Substitutions in a nanobody designed against primosomal replication protein N

The target was primosomal replication protein N: MNAIDTIGPGQGVNQCHLQARIESLGSDRYTPAGILALDLVLAHQSSQMELGSSRQVVLSIKAVAFGEVAQKLRLADMQSVYVFDGFLASRGRTQQVILHISDFQSV

The starting nanobody, numbered sequentially along its chain, was: QVQLVESGGGLVQAGGSLRLSCAASGSTSGINVMGWYRQAPGKQRELVAAIARDGDTLYADSVKGRFTLSRDNAKNTVYLQMNSLKPEDTAVYYCNVQIGKPYWGQGTQVTVSS

The two are predicted to dock like this:
Amino acid sequence: MNAIDTIGPGQGVNQCHLQARIESLGSDRYTPAGILALDLVLAHQSSQMELGSSRQVVLSIKAVAFGEVAQKLRLADMQSVYVFDGFLASRGRTQQVILHISDFQSV
Amino acid sequence: QVQLVESGGGLVQAGGSLRLSCAASGSTSGINVMGWYRQAPGKQRELVAAIARDGDTLYADSVKGRFTLSRDNAKNTVYLQMNSLKPEDTAVYYCNVQIGKPYWGQGTQVTVSS
């Protein structure tokens, strides 16, 4: 089912909850409004059940954080694993998916 | 490529102080976060303290109030003042800089005797 068909404008469900480590961390940059923005690549591994069989999942995903989340994240221990909360969006007009990080917690 | 030169480690009695320094050279444009990790025998490497270019600083809970991290942006140098040292602070201390990926120094030994 298309989410647009079941949810009104501006209210569609888009929540990501991903366990990952920080693979790379970009330099600080700032939005036109002066808000800290931080670009990341997250590395994830897990085992998932699909059609009754275990499947190994490995992925890297580009991510972005802003403001206070970015300030905390740029100083985070890159050797640790975190659970990242946020939402998925396209990068500009491309097909590339980026995770917008709203929060993160130590595992 | 970036090079990290660490100094200031050594042997000290409990309650004493040491000051570590780490200078980054080479391709240093884009260095944002500098800091220190440590690895004690039989343990995993852990973050001690990190500092951003604007001075925003994070400390591990185990060192808050005892260690102070500071940075000289013009020299791409970070300093860790370690006060009130305890035997559990004994470890190899590694300088760390962030330029896309983390880069590591060779490590400097800090030994705190009781």

All structures and changes in binding were predicted by a computational model, and none was measured.

The first mutant carried G30T in CDR1, where the glycine backbone formed a hydrogen bond with target Ser27. Predicted binding was essentially unchanged, and the starting design remained the reference, the best design so far. Thr30 only grazed Ser27, which suggested that the original hydrogen bond contributed little.

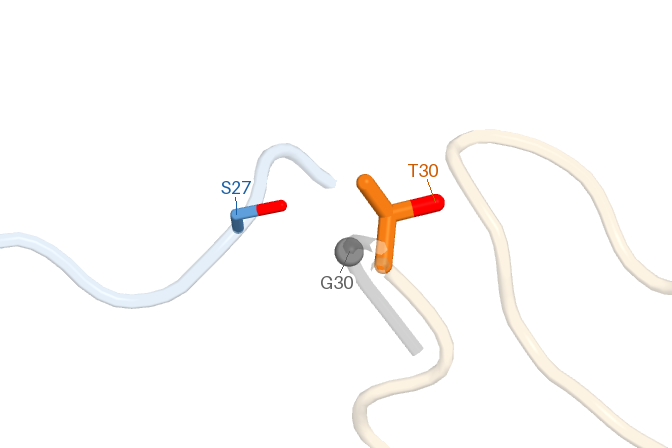
G30T beside target Ser27, with the old residue in gray, the new one in orange and the target in blue. Only one of the repeated predictions is pictured each time, with dashes for its possible hydrogen bonds; the text follows the consensus of the predictions, so the two can differ.

I51L/G100D altered CDR2 Ile51, which lightly touched target Leu75, and CDR3 Gly100, which shared a backbone-to-backbone hydrogen bond with target Leu25. Predicted affinity was lower, and the pair was dropped. The mutant could not be placed on the target with confidence, so no contacts were available to show which substitution was responsible.

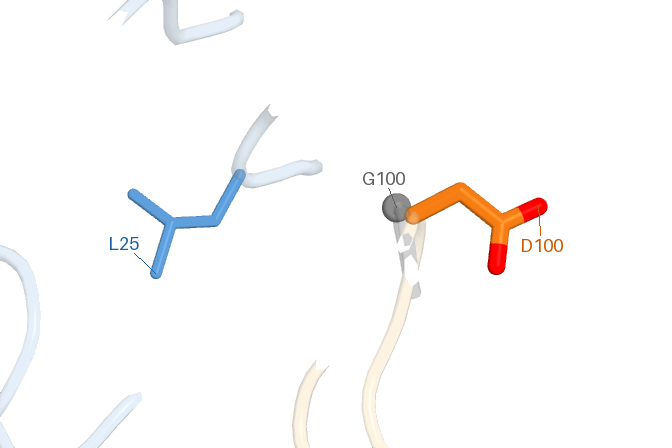
G100D with target Leu25.

L58K replaced a CDR2 leucine that rested against target Leu75. The substitution was predicted to boost binding, and this mutant became the reference. Lys58 still lay against Leu75, so the contacts did not explain the gain. Possibly the lysine's hydrocarbon stem preserved the packing while its charged tip was better suited to the surrounding water.

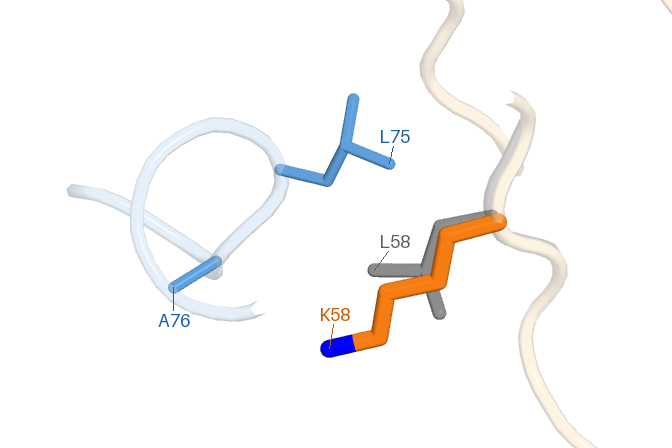
L58K with target Leu75 and Ala76.

In N32D/T57P, the residues replaced were CDR1 Asn32, hydrogen-bonded to target Asp28, and CDR2 Thr57, in marginal contact with target Leu75. Predicted binding was greatly reduced, no reliable complex emerged, and the reference stood. An aspartate could have repelled Asp28, and proline could have distorted the CDR2 backbone, but the two effects were not separated.

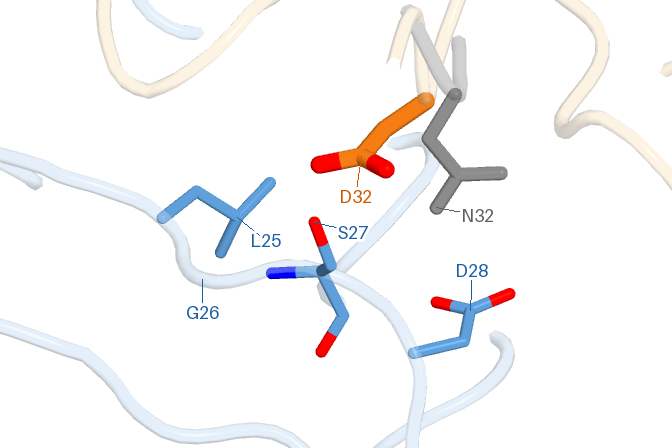
N32D laid onto the earlier design's pose, with target Leu25, Gly26, Ser27 and Asp28.

G30T/D54S changed Gly30, now only brushing target Ser27, and CDR2 Asp54, which formed a salt bridge with target Arg74. The mutant had far lower predicted affinity and was discarded. Its binding geometry was uncertain. Because G30T alone had been neutral in the starting design, D54S was the likelier cause, as serine has no negative charge to pair with Arg74.

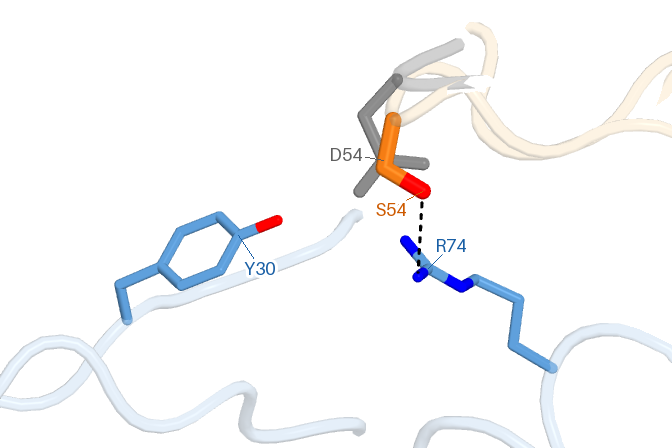
D54S with target Tyr30 and Arg74.

K58R/Q98R put arginine in place of Lys58, which lay against target Leu75, and CDR3 Gln98, which lay against target Met78. Predicted binding improved, and both substitutions entered the reference. Each arginine retained the earlier packing and added hydrogen bonding to the target backbone, Arg58 at Leu75 and Arg98 at Arg74 and Ala76. Arginine probably suited this surface because its long stem can cover a nonpolar side chain while its guanidinium group donates hydrogen bonds to carbonyl oxygens. The share due to each substitution was unknown.

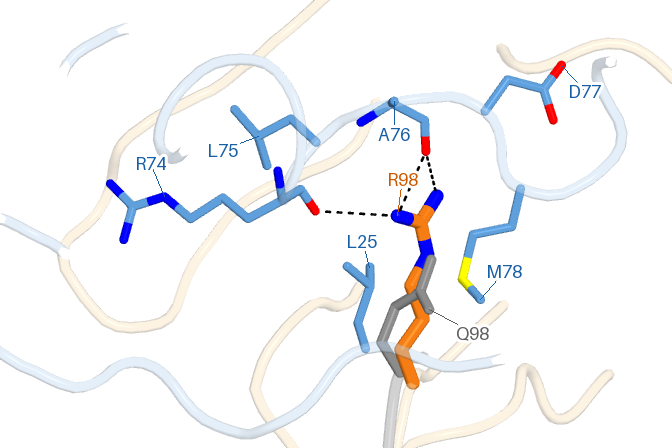
Q98R with target Leu25 and the stretch from Arg74 to Met78.

I51F/T57Y introduced aromatic rings at Ile51 and Thr57, two CDR2 residues that scarcely reached target Leu75. The pair was predicted to diminish binding sharply and was not kept. No dependable arrangement of the complex was found. Either ring might have crowded CDR2 and displaced the neighboring residues that engaged target Arg74 and Leu75.

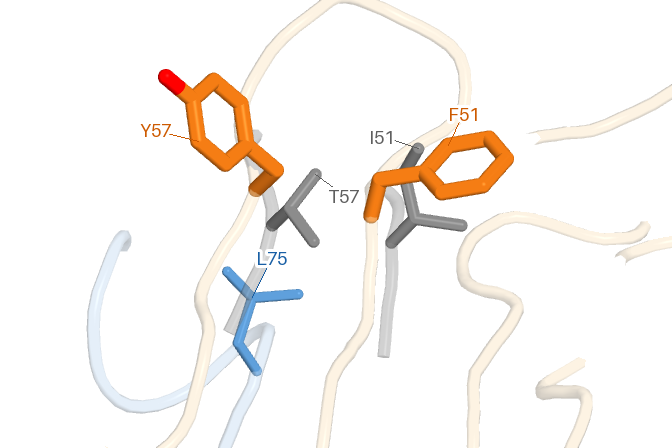
I51F and T57Y with target Leu75.

T57A/G100V shortened Thr57, at the edge of target Leu75, and added a branched side chain at Gly100, the backbone partner of target Leu25. Predicted affinity was lower, leaving the reference in place. Ala57 still grazed Leu75 and Val100 kept the backbone hydrogen bond, so the contacts offered no explanation. Valine may have fitted the CDR3 loop less comfortably, although it was not tested alone.

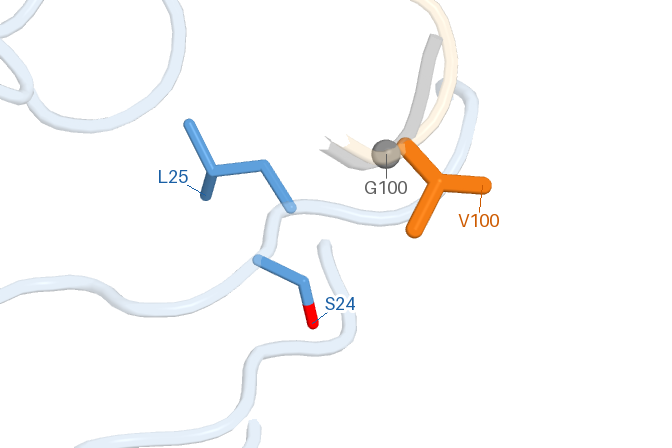
G100V with target Ser24 and Leu25.

N32Q lengthened Asn32, which in the current reference formed a hydrogen bond with the backbone of target Gly26. Predicted affinity stayed about the same, and the substitution was not adopted. Gln32 settled against target Ser27. Meanwhile, binder Arg98 gained packing with target Leu25 but lost its hydrogen bonds to the Arg74 and Ala76 backbone, so gains and losses may have canceled.

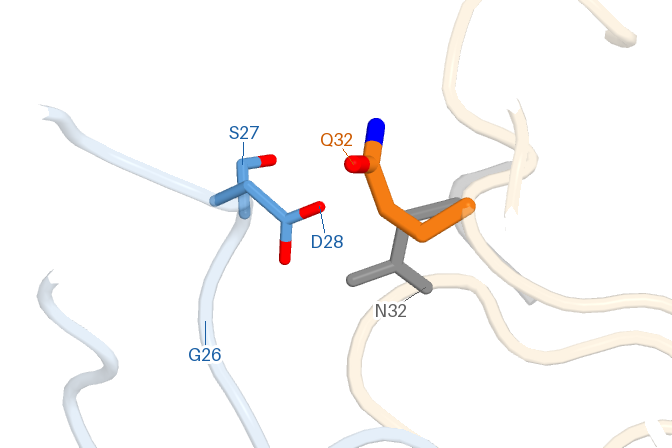
N32Q with target Gly26, Ser27 and Asp28.

D56N/R58K changed two CDR2 residues that leaned on target Leu75. Asp56 also formed a salt bridge with target Arg74, and Arg58 a hydrogen bond with the Leu75 backbone. Predicted binding was reduced, and the reference was retained. Asn56 and Lys58 both stayed against Leu75, but the salt bridge and the hydrogen bond were gone. Similar shape was apparently insufficient without one or both of these polar interactions.

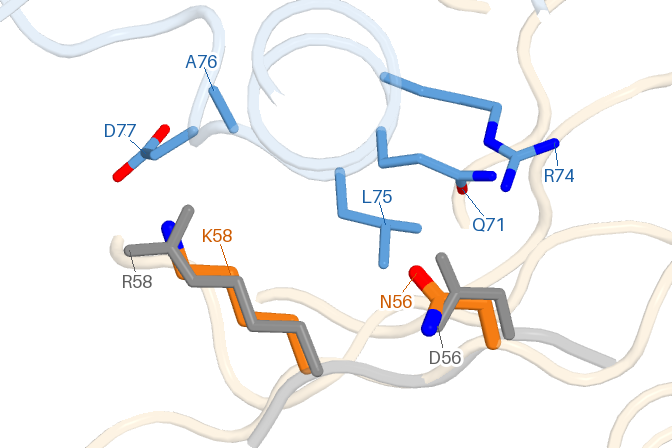
D56N and R58K with target Gln71, Arg74, Leu75, Ala76 and Asp77.

I51F/R98L replaced Ile51, in faint contact with target Leu75, and Arg98, which lay against target Met78 and hydrogen-bonded to the Arg74 and Ala76 backbone. Predicted affinity was much lower, and the mutant, which had no well-defined position on the target, was set aside. A leucine side chain cannot make arginine's hydrogen bonds, but I51F had already appeared in a strongly unfavorable pair, so either could have contributed.

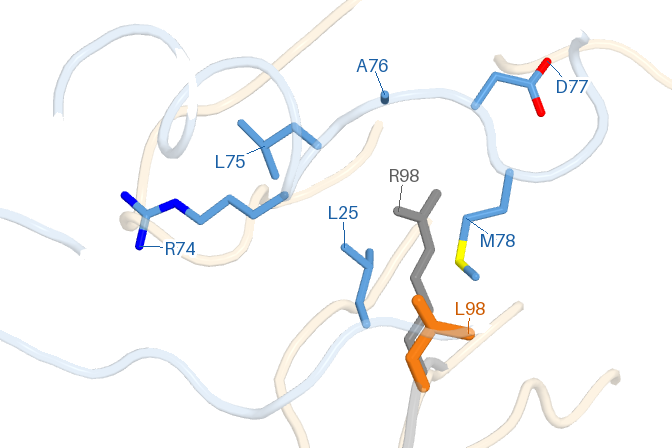
R98L laid onto the earlier design's pose, with target Leu25 and Arg74 through Met78.

D56E/P102Q extended Asp56, which paired with target Arg74 and rested on Leu75, and replaced CDR3 Pro102, which contacted target Met78. Predicted affinity was higher, making this mutant the reference. Glu56 kept both earlier contacts and added a hydrogen bond to target Gln71, while Gln102 remained against Met78. Elsewhere in the binder, Arg98 gained packing with target Leu25, Asn32 lost its bond to target Gly26, and Ala52 lost its packing with target Arg74. Glutamate's longer reach at the same charge was a plausible benefit, though P102Q may also have mattered.

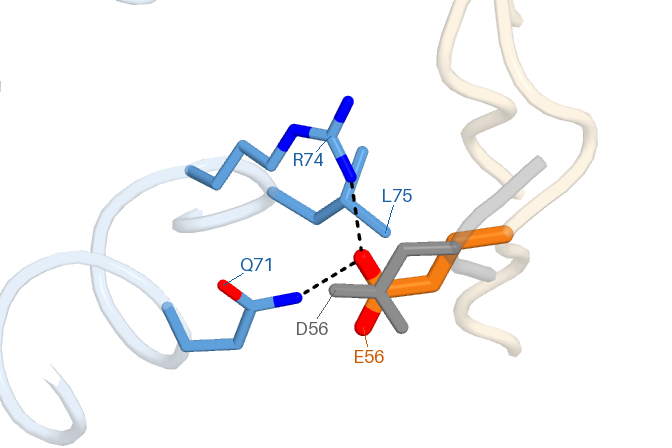
D56E with target Gln71, Arg74 and Leu75.

G100R placed a long, charged side chain at Gly100, whose backbone was bonded to that of target Leu25. The substitution was predicted to diminish binding, and the reference did not change. Arg100 preserved the backbone bond and made no new contact, which left the loss without a clear structural cause.

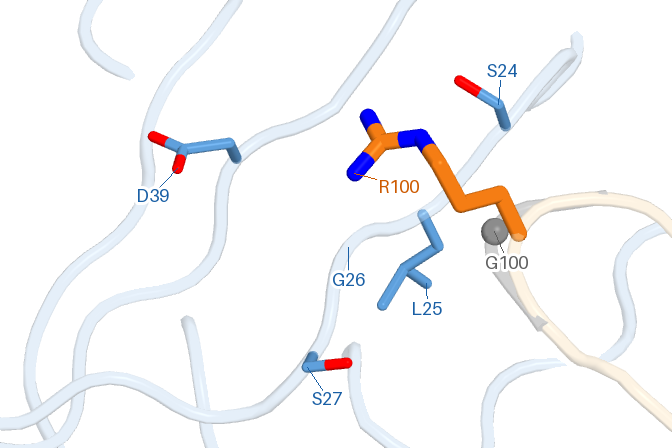
G100R with target Ser24 through Ser27 and Asp39.

G30R/D54G/R98K affected all three CDRs. Gly30 had no stable contact, Asp54 formed its salt bridge with target Arg74, and Arg98 lay against target Leu25 and Met78 while bonding to the Arg74 backbone. A large reduction in predicted binding followed, and none of the three was kept. Although the complex could not be modelled confidently, glycine would have removed the charge pairing at position 54, and lysine offers fewer hydrogen-bond donors than arginine. A cost from Arg30 could not be excluded.

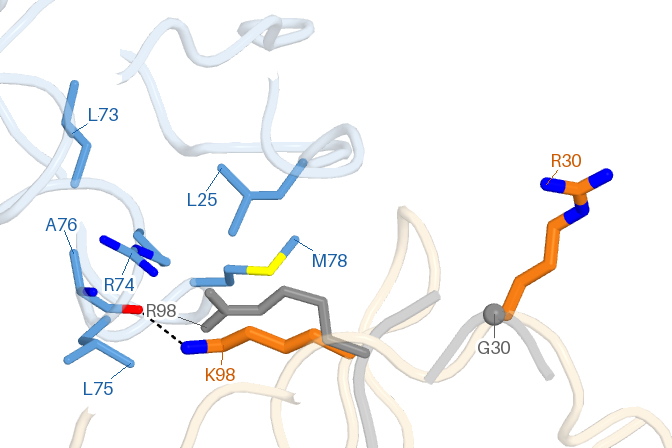
R98K and G30R with target Leu25, Leu73 through Ala76, and Met78.

R98G removed the Arg98 side chain, which spanned target Leu25, Met78 and the Arg74 backbone. Predicted affinity was lower, so arginine stayed. Gly98 made no lasting contact. The interface also shifted: binder Gly30, Asn32 and Val33 gained contacts with target Ser27, Asp28 and Arg74, respectively, while Val33 lost target Leu75 and binder Glu56 lost target Gln71. This single substitution isolated the value of Arg98, whose loss the new CDR1 contacts apparently could not offset.

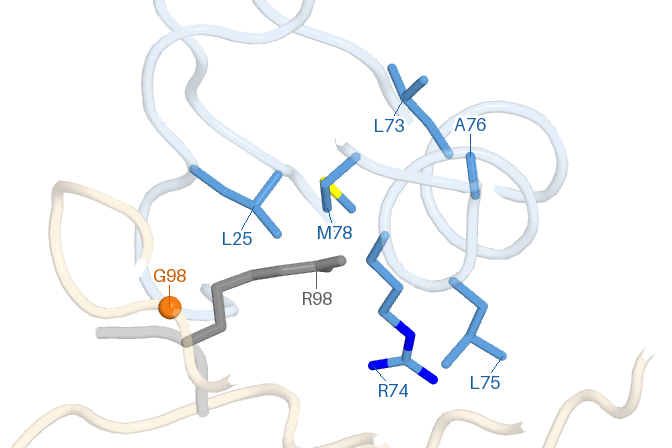
R98G with target Leu25, Leu73 through Ala76, and Met78.

I51P/G100S exchanged Ile51, on the fringe of target Leu75, and Gly100, backbone-bonded to target Leu25. Predicted binding fell steeply, and the pair was rejected. No trustworthy model of the complex was obtained. Proline lacks a backbone amide hydrogen and might have disrupted the strand leading into CDR2, but the role of Ser100 remained unresolved.

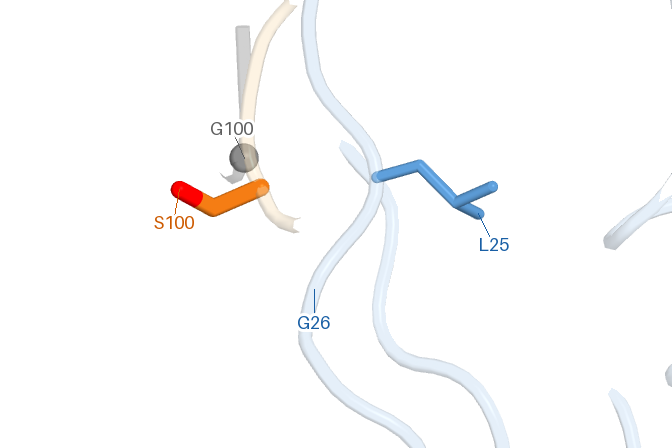
G100S with target Leu25 and Gly26.

N32Q/T57A/G100R combined three substitutions seen earlier. In the reference, Asn32 only skimmed target Gly26 and Ser27, Thr57 grazed target Leu75, and Gly100 held its backbone bond to target Leu25. The combination was predicted to boost binding and became the reference. Gln32 lay against Ser27 and hydrogen-bonded to the backbone of target Asp28, while Ala57 remained peripheral. Arg100 kept the Leu25 bond and added one to target Ser24, and binder Arg98 gained one to the Gly26 backbone.

In earlier backgrounds, N32Q had been neutral, G100R unfavorable and T57A part of an unfavorable pair. The substitutions therefore seemed to depend on their context, perhaps because only in combination did the longer side chains form hydrogen bonds at both ends of the target segment from Ser24 to Asp28.

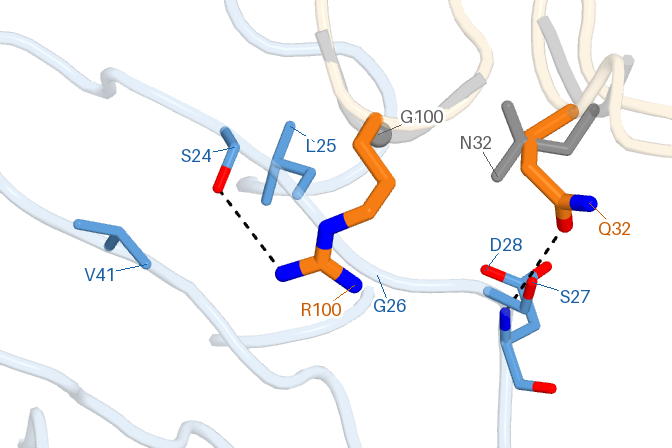
G100R and N32Q with target Ser24 through Asp28 and Val41.

D54K/R58L/R98L reversed the charge of Asp54, the partner of target Arg74, and replaced two arginines. Arg58 contacted the side chain and backbone of target Leu75, while Arg98 rested on target Leu25 and Met78 and bonded to the backbone of Leu25, Gly26 and Arg74. Predicted affinity was far lower, with no credible binding orientation, and the reference held. Lys54 would be expected to repel Arg74, and neither leucine could supply side-chain hydrogen bonds, though the individual costs were unknown.

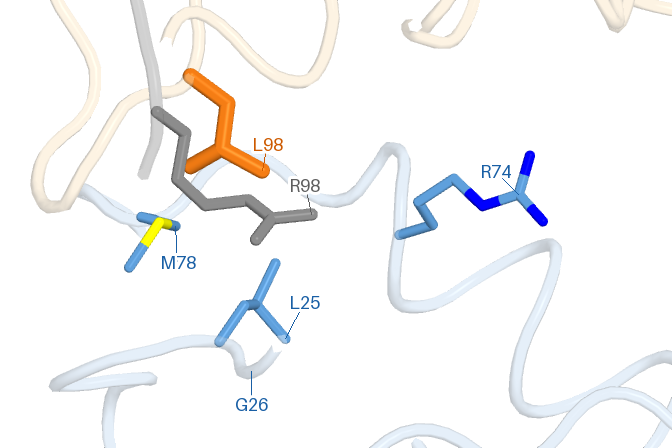
R98L with target Leu25, Gly26, Arg74 and Met78.

R98Q/I99V restored the original glutamine in place of Arg98, which linked target Leu25, Gly26, Arg74 and Met78, and trimmed CDR3 Ile99, in slight contact with Leu25. Predicted binding was strongly reduced, and neither substitution was carried forward. The mutant's placement was uncertain. Glutamine had been tolerated in the starting design, so the remodelled interface may have come to rely on arginine's reach, or Val99 may have altered the loop.

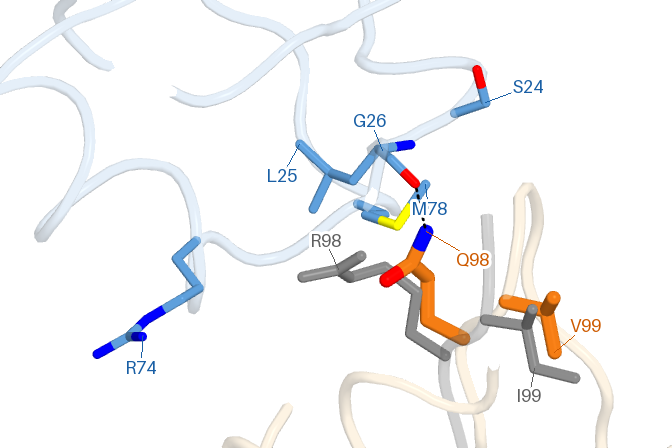
R98Q and I99V with target Ser24, Leu25, Gly26, Arg74 and Met78.

The best design overall carried N32Q/D56E/T57A/L58R/Q98R/G100R/P102Q, and its predicted affinity was far higher than that of the starting nanobody. Its interface was modelled with confidence, and its sequence was: QVQLVESGGGLVQAGGSLRLSCAASGSTSGIQVMGWYRQAPGKQRELVAAIARDGEARYADSVKGRFTLSRDNAKNTVYLQMNSLKPEDTAVYYCNVRIRKQYWGQGTQVTVSS

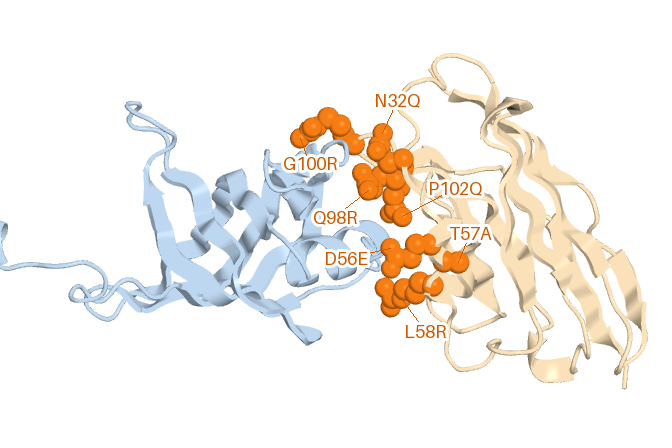
The whole final complex, with the target in pale blue, the binder in pale orange and the side chains that differ from the start as orange spheres.

Taken together, the predictions favored a binder that met target Arg74 with acidic side chains and reached the target backbone with long hydrogen-bond donors. In CDR2, this meant aspartate at 54 and glutamate at 56 for the salt bridges, with Glu56 also reaching target Gln71, and arginine at 58 to cover Leu75 and bond to its backbone. In CDR3, arginine at 98 joined the two target segments, packing against Leu25 and Met78 while bonding to the backbone of each segment. Glutamine at 32 and arginine at 100 engaged the target from Ser24 to Asp28, but were favored only in combination, alongside Ala57. Binder Gln102 contacted target Met78 and Gln79. Binder Val33, Tyr37, Leu47 and Trp104 supplied nonpolar and aromatic packing around target Leu75, Asp77 and Gln79, although alternatives there were not tested.

The predictions disfavored every mutant that removed the acid at 54 or 56, replaced Arg98 or changed Ile51, as well as those with proline or tyrosine at 57 or with aspartate, valine or serine at 100. Apart from R98G, these substitutions were tested only in groups, so the evidence for avoiding each one was indirect.